# Reading a nanobody's interface with an archaeal FeoA-like protein

Here is our target, a ferrous iron transporter FeoA-like domain-containing protein from Archaea: MLMPLAMLPPCRRAFVKNILGGRGLIRRLTELGFTPDAEVHVFKSSPGPILVSVRGSRVAIGWGVAMKILVEVVE

And here is the starting binder, a nanobody: QWQLVESGGGLVQAGGSLRLSCTASGFLSLIPVIGWYRQTAGNEREWVAFIDSDGRAQYADSVKGRFTISRDNAKNTVYLQMNSLKPEDTAVYYCLAKKYYGNYFSWGQGTPVTVSS

Structure prediction before any mutation:
Amino acid sequence: MLMPLAMLPPCRRAFVKNILGGRGLIRRLTELGFTPDAEVHVFKSSPGPILVSVRGSRVAIGWGVAMKILVEVVE
Amino acid sequence: QWQLVESGGGLVQAGGSLRLSCTASGFLSLIPVIGWYRQTAGNEREWVAFIDSDGRAQYADSVKGRFTISRDNAKNTVYLQMNSLKPEDTAVYYCLAKKYYGNYFSWGQGTPVTVSS
Repeated sequence: MLMPLAMLPPCRRAFVKNILGGRGLIRRLTELGFTPDAEVHVFKSSPGPILVSVRGSRVAIGWGVAMKILVEVVE
Repeated sequence: QWQLVESGGGLVQAGGSLRLSCTASGFLSLIPVIGWYRQTAGNEREWVAFIDSDGRAQYADSVKGRFTISRDNAKNTVYLQMNSLKPEDTAVYYCLAKKYYGNYFSWGQGTPVTVSS
């Protein structure tokens, strides 16, 4: 099932499928490890930034950016 | 207890309009992201439109310019205004929400939309 990363609950396995945005945003998110089929995991979802694990790194991203990262949820 | 109820689906001719509603039993202002998926026969559910608590929206390319998502926190309702409907928009439409502090989605039962040619 495909969804924005902003929708992903903590402790669910998901994989990056696409980034919705301009070339600058795509490049920056790719450099942070949001590459096709990269596994992502949400550690914390709260009113502040979303804490995400991607390719072994921890990244804090805003809710607006997380709306633009499409992931596929398994199971 | 959190529940979502979809309404507004039906039969419409191509080029027509429908407005879908998703009413939440809890406070919509506590939901960081809410929006719509759809499922056509023989396909996986695809996302349609999402709106965050600040009113920022994202749309799938297939619906940009034709569909508008909005939220009314006072009525605990999210709307999907669907204009210039095409037969390809025929699907069951589902409302889905993400909580700040919870680990779950809430799928509604869906509201069927049929667009005849």

Numbering runs sequentially along each chain and follows no antibody scheme. Every structure and every effect on binding is computed rather than measured.

Let's look at the site. The binder's V33 and F50 meet a hydrophobic surface formed by target P4, A6, M7, W63 and M67. Framework residues Y37, W47 and W107 cover the target's N-terminal strand, L20 and L70. CDR3 reaches across target M7 to the loops holding P9 and S45 through P47.

We compare each variant with the incumbent, the best design so far.

## 1. A97→V and Y101→L

We begin in CDR3, where A97 grazes target M7 and Y101 rests on target S46 and P47. This variant is predicted to associate less readily than the starting design, which we keep. No reliable pose emerges, so a lost aromatic contact and crowding by valine both remain possible causes.

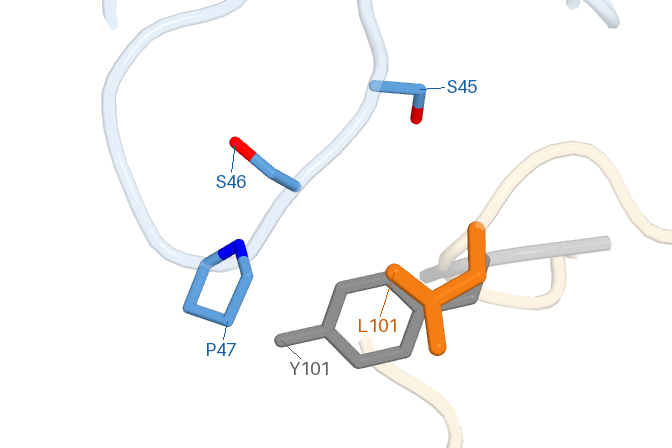
Y101→L laid onto the earlier pose, with the old side chain gray, the new one orange, and target S45, S46 and P47 blue. Only one of the repeated predictions is pictured each time, with dashes for its possible hydrogen bonds; some don't hold up in repeat predictions, and the text doesn't count them.

## 2. Q58→I and G102→D

Q58, in CDR2, lies against target M67 and K68, while G102 brushes target P10. Versus the incumbent, this pair is predicted to bind far better, and both mutations carry forward.

I58 meets target P4, L20 and M67, while D102 stays peripheral. The binder's K98 also reaches target P9, and Y101 gains a backbone hydrogen bond with target S45. Isoleucine plausibly suits that nonpolar patch better than an amide does, though we cannot divide the credit.

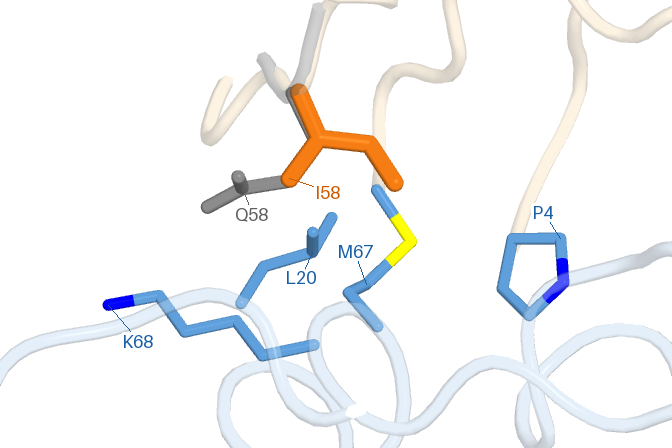
Q58→I beside target P4, L20, M67 and K68.

## 3. Y100→L and D102→M

Y100 touches target S46, P47 and W63, and D102 only skims target P10. The modeling suggests that these mutations greatly loosen binding, so the incumbent stays. Without a trustworthy pose, we cannot tell which is responsible.

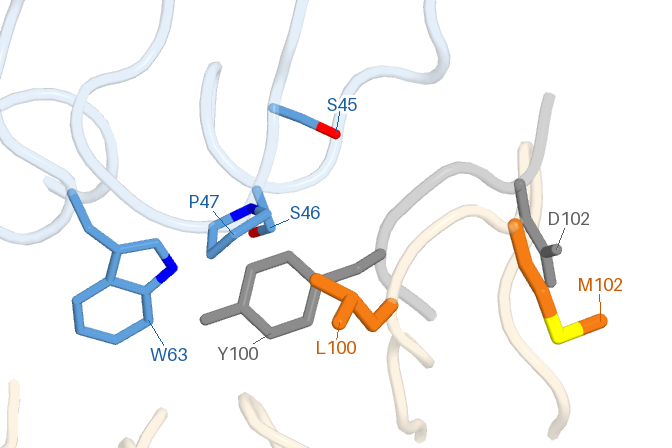
Y100→L and D102→M with target S45, S46, P47 and W63.

## 4. R56→D and F105→P

R56 sits against target G64, and F105 spans target M1, M3, M7 and P9. The variant is predicted to bind the target better and becomes the incumbent.

Both new residues make only glancing contact, but look at their neighbors. D52 now meets target G64, N103 meets target P10, and K98 trades its hydrogen bond with target S45 for one with the backbone of target L8. Perhaps the loops settle more favorably, outweighing the lost packing.

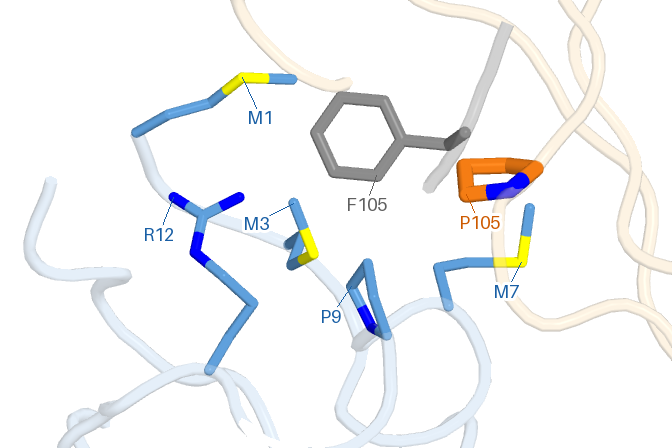
F105→P near target M1, M3, M7, P9 and R12.

## 5. I51→V and K99→R

I51 lightly touches target M67, as K99 does target W63. We expect a tighter binder from this pair, and both mutations join the incumbent.

V51 remains marginal, and R99 has no lasting target contact. The binder's K98 regains its hydrogen bond to target S45, so the benefit may be indirect.

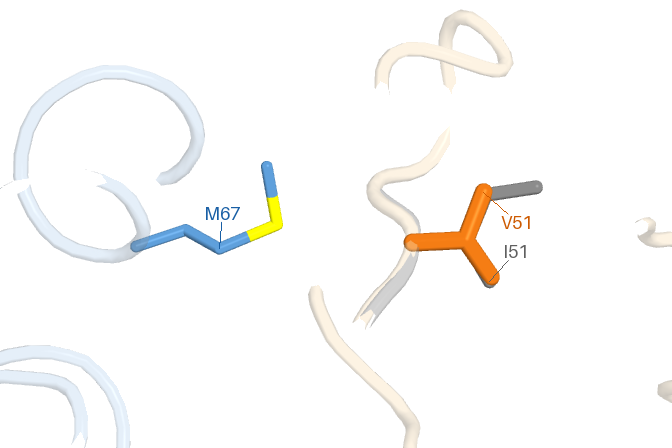
I51→V beside target M67.

## 6. D52→Y and N103→I

D52 contacts target G64 and M67, and N103 rests on target P10. Predicted binding deteriorates sharply, and neither mutation is kept.

Y52 packs against target M67 and hydrogen-bonds to its backbone. However, V33 loses target A6 and W63, and W47 loses target L20. The bulky ring may push the binder out of position.

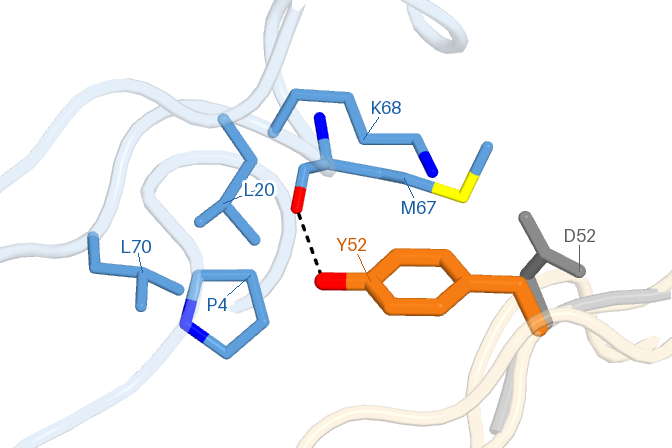
D52→Y with target P4, L20, M67, K68 and L70, the old binder laid onto the new pose.

## 7. S53→I and Y100→P

S53 has no stable target contact, while Y100 lies on target S46, P47 and W63. The variant is predicted to associate about as readily as the incumbent, which stays.

I53 remains unengaged. P100 keeps target S46 and P47, and its backbone hydrogen-bonds to target S45 as K98 lets go of that residue. These exchanges may roughly cancel.

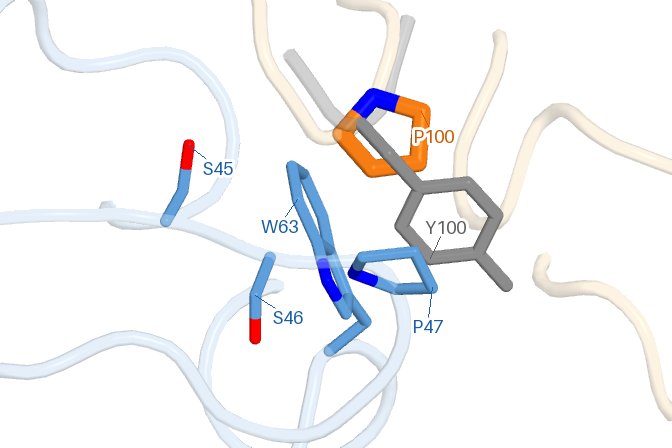
Y100→P beside target S45, S46, P47 and W63.

## 8. L96→W and K98→W

Both binder residues press on target M7, and K98 also hydrogen-bonds to target L8 and S45. Versus the incumbent, the pair is computed to bind far worse and is dropped. No convincing pose is found. Two indoles may be too large here, and tryptophan is unlikely to reproduce lysine's bonds.

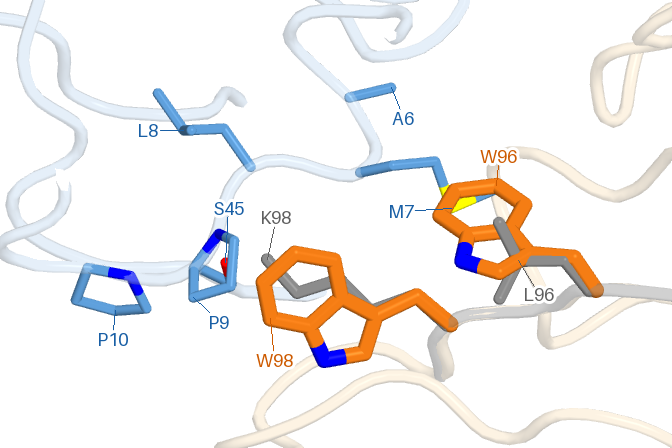
L96→W and K98→W laid onto the earlier pose, near target M7, L8, P9 and S45.

## 9. V33→Y and I58→M

V33 nestles among target A6, M7, W63 and M67, while I58 touches target L20 and M67. The modeled complex suggests much looser binding, so we keep the incumbent.

Y33 loses target A6, and M58 adds target K68. Meanwhile W47 leaves target L20, D52 leaves target G64, and K98 loses its bond to target L8. Either longer side chain could be displacing its neighbors.

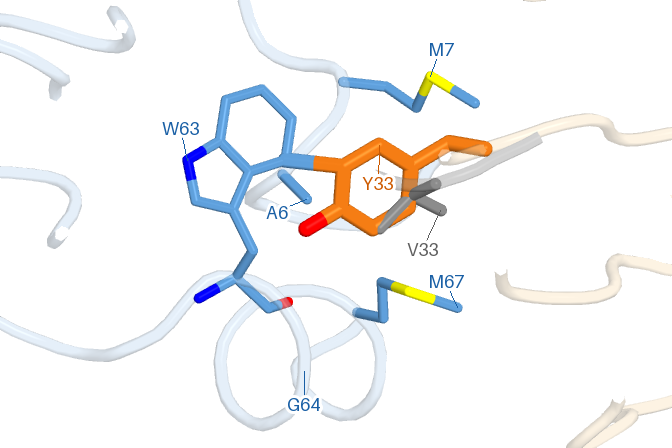
V33→Y among target A6, M7, W63, G64 and M67.

## 10. V51→K and A97→D

V51 just reaches target M67, and A97 just reaches target M7. This variant is predicted to bind the target far worse and is set aside, with no dependable pose to inspect. Both positions usually face into a nanobody's fold, where burying a charge could be costly.

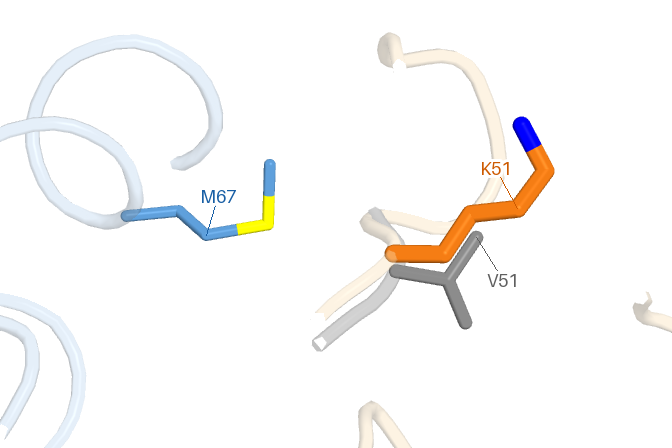
V51→K laid onto the earlier pose, beside target M67.

## 11. I58→M and Y104→P

I58 lies on target L20 and M67, and Y104 on target P9. We expect a much looser binder from these mutations, and neither carries forward.

M58 again adds target K68, and D52 again loses target G64. P104 makes no steady contact, and N103 slips off target P10. Methionine at 58 is now shared by two large setbacks, which makes it suspect, although proline could also distort CDR3.

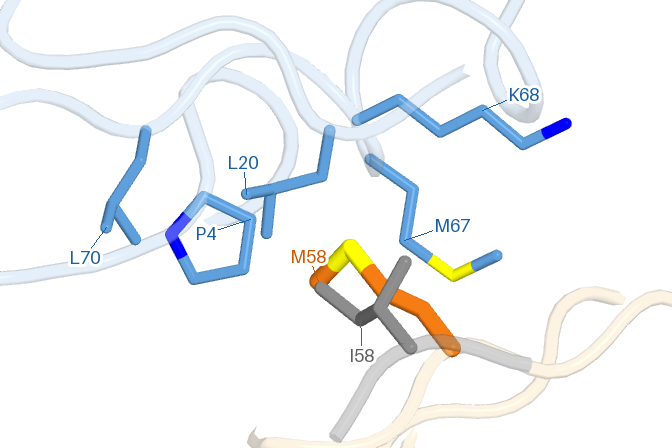
I58→M with target P4, L20, M67, K68 and L70.

## 12. R99→S and Y100→A

R99 has no settled partner, whereas Y100 covers target S46, P47 and W63. Predicted binding remains comparable, and the incumbent stands.

S99 grazes target W63. A100 still touches that tryptophan and forms a backbone hydrogen bond with target S46. N103 gains a bond to target S45, while K98 loses its bond to target L8. New polar contacts may make up for the missing ring.

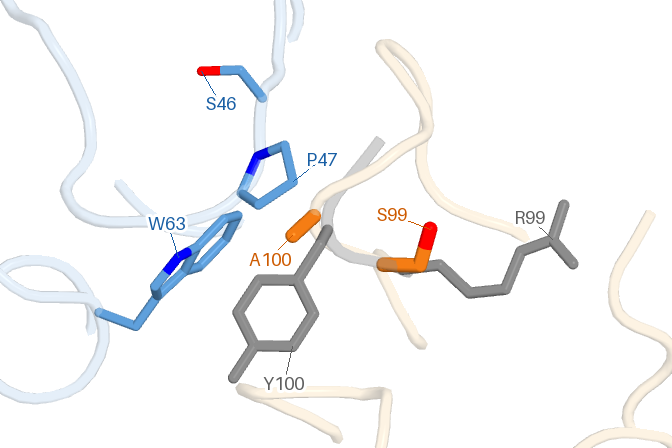
R99→S and Y100→A near target S46, P47 and W63.

## 13. N103→I and Y104→V

N103 and Y104 rest on target P10 and P9, respectively. This variant is predicted to associate about as readily as the incumbent and is not adopted.

V104 holds on to target P9, while I103 only brushes the two prolines, so a smaller side chain seems adequate at 104. Tolerance of N103→I here also points toward D52→Y as the likelier problem in variant 6.

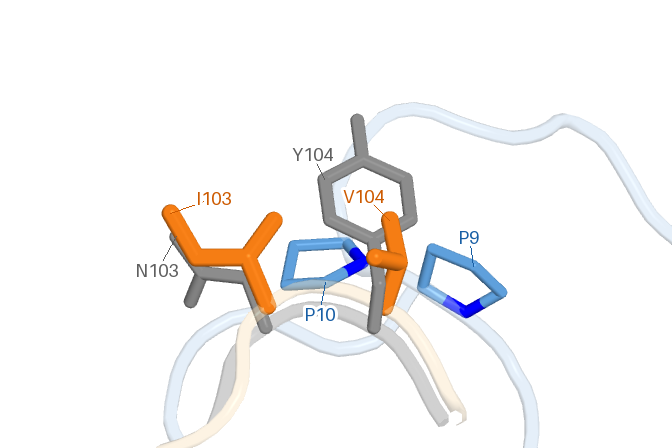
N103→I and Y104→V beside target P9 and P10.

## 14. V33→I and A97→V

V33 contacts target A6, M7, W63 and M67, and A97 skims target M7. Versus the incumbent, the pair is predicted to bind worse, so we leave it behind.

Both new residues keep the same partners, but K98 shifts a hydrogen bond from target S45 to the backbone of target A6. Even modest added bulk may disturb this region. A97→V also appears in variant 1, though never alone.

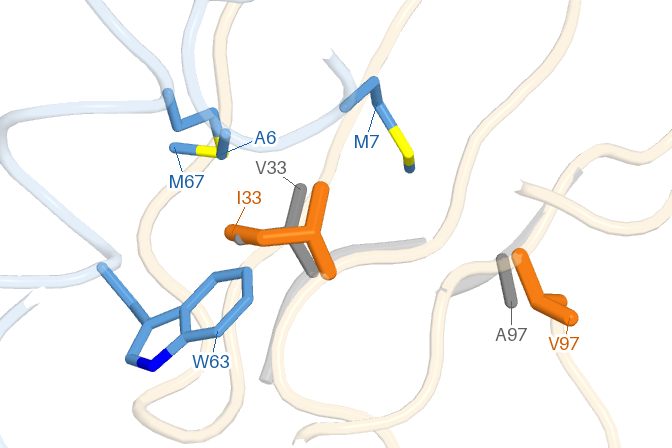
V33→I and A97→V with target A6, M7, W63 and M67.

## 15. P32→Q and L96→Q

P32 leans on target W63, and L96 on target M7. The modeled complex suggests that the glutamines loosen binding, and the incumbent remains.

Both contacts persist, and N103 picks up target K44 and S45. Yet Y37 loses its hydrogen bond to target L2, as does K98 to target S45. Polar amides are probably poorer partners for tryptophan and methionine.

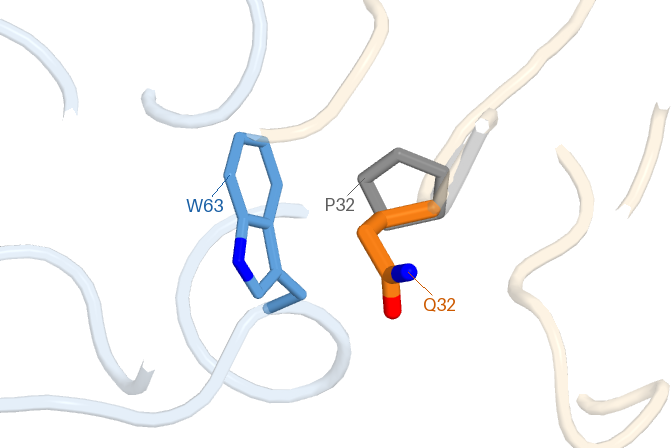
P32→Q beside target W63.

## 16. Y100→A and N103→R

Y100 meets target S46, P47 and W63, and N103 meets target P10. The variant is predicted to bind the target about as well, leaving the incumbent in place.

R103 retains target P10. A100 keeps target S46 and P47, and its backbone replaces K98 in bonding to target S45. Again, the backbone at 100 seems able to compensate for a small side chain.

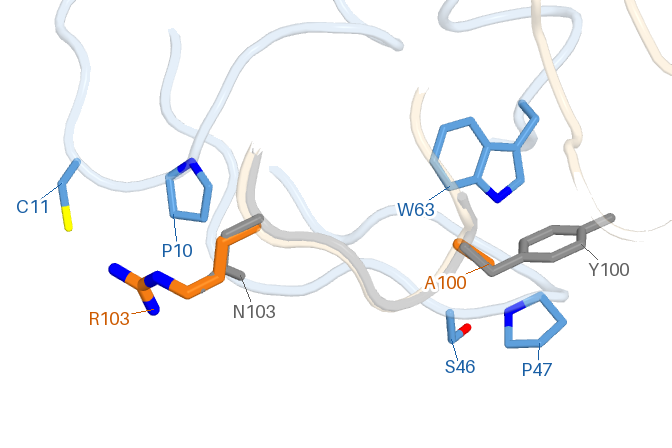
Y100→A and N103→R near target P10, C11, S46, P47 and W63.

## 17. V33→E and Y100→W

V33 faces target A6, M7, W63 and M67, while Y100 borders target S46, P47 and W63. We expect a far looser binder and keep neither mutation. The pose is uncertain, but burying glutamate among hydrophobic residues is a plausible penalty, and tryptophan's bulk may add to it.

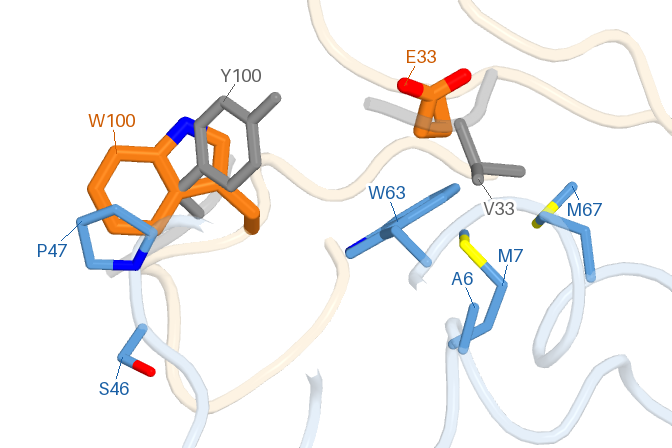
V33→E and Y100→W with target A6, M7, S46, P47, W63 and M67.

## 18. A57→L and A97→Y

These binder alanines make faint contact, A57 with target M67 and A97 with target M7. Predicted binding deteriorates greatly, so the incumbent holds.

The replacements hardly touch the target either, and P105 gains packing against target P9. The contacts do not explain the loss, though strain within the nanobody might.

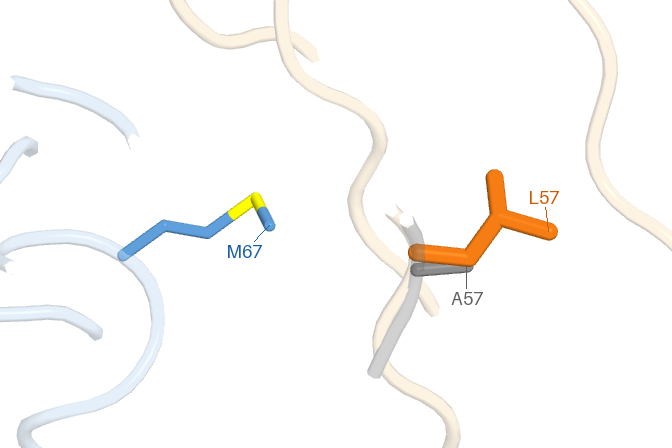
A57→L beside target M67.

## 19. K98→L and P105→V

K98 lies along target M7 and bonds to target L8 and S45, while P105 grazes target M7 and P9. This variant is predicted to associate far less readily and is not retained. It yields no credible pose. Leucine's side chain cannot form hydrogen bonds, and removing proline may relax the loop, so either could contribute.

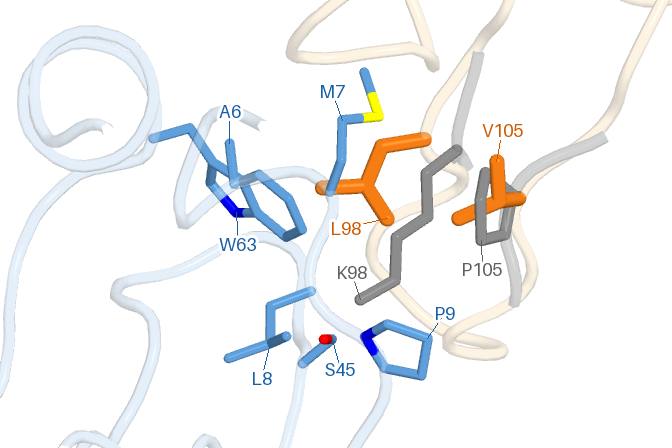
K98→L and P105→V laid onto the earlier pose, near target M7, L8, P9 and S45.

## What this target wants

The best design overall is variant 5, carrying I51→V, R56→D, Q58→I, K99→R, G102→D and F105→P. It has a confidently modeled interface and is predicted to bind far better than the start.

Here is its sequence: QWQLVESGGGLVQAGGSLRLSCTASGFLSLIPVIGWYRQTAGNEREWVAFVDSDGDAIYADSVKGRFTISRDNAKNTVYLQMNSLKPEDTAVYYCLAKRYYDNYPSWGQGTPVTVSS

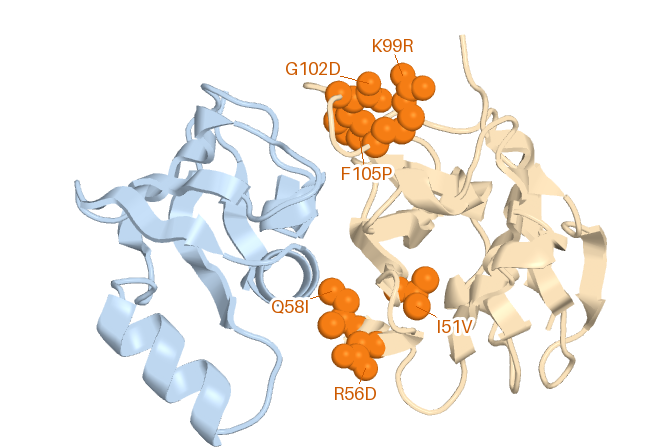
The final complex, with the target pale blue, the binder pale orange, and side chains that differ from the start as orange spheres.

So what do we take away? Because the mutations come in pairs, lessons about single positions are inferences. The predictions favor a close hydrophobic fit over target M7, L20, W63 and M67, with proline at binder position 32, valine at 33, isoleucine at 58 and leucine at 96. The binder's aromatic Y37, W47, F50 and W107 extend that surface, though they are never varied.

They also favor lysine at binder position 98, whose chain lies on target M7 while it hydrogen-bonds to target L8 and S45, and the compact aspartate at 52 beside target G64. There is more freedom toward the target's loops: binder position 100 accepts alanine or proline, 103 accepts isoleucine or arginine, and 104 accepts valine.

That freedom has limits, since variants with leucine or tryptophan at 100, or proline at 104, fare poorly. The predictions also discourage extra bulk at binder positions 33, 52, 96 and 97, charge at 33, 51 and 97, methionine at 58, and hydrophobic replacements for K98.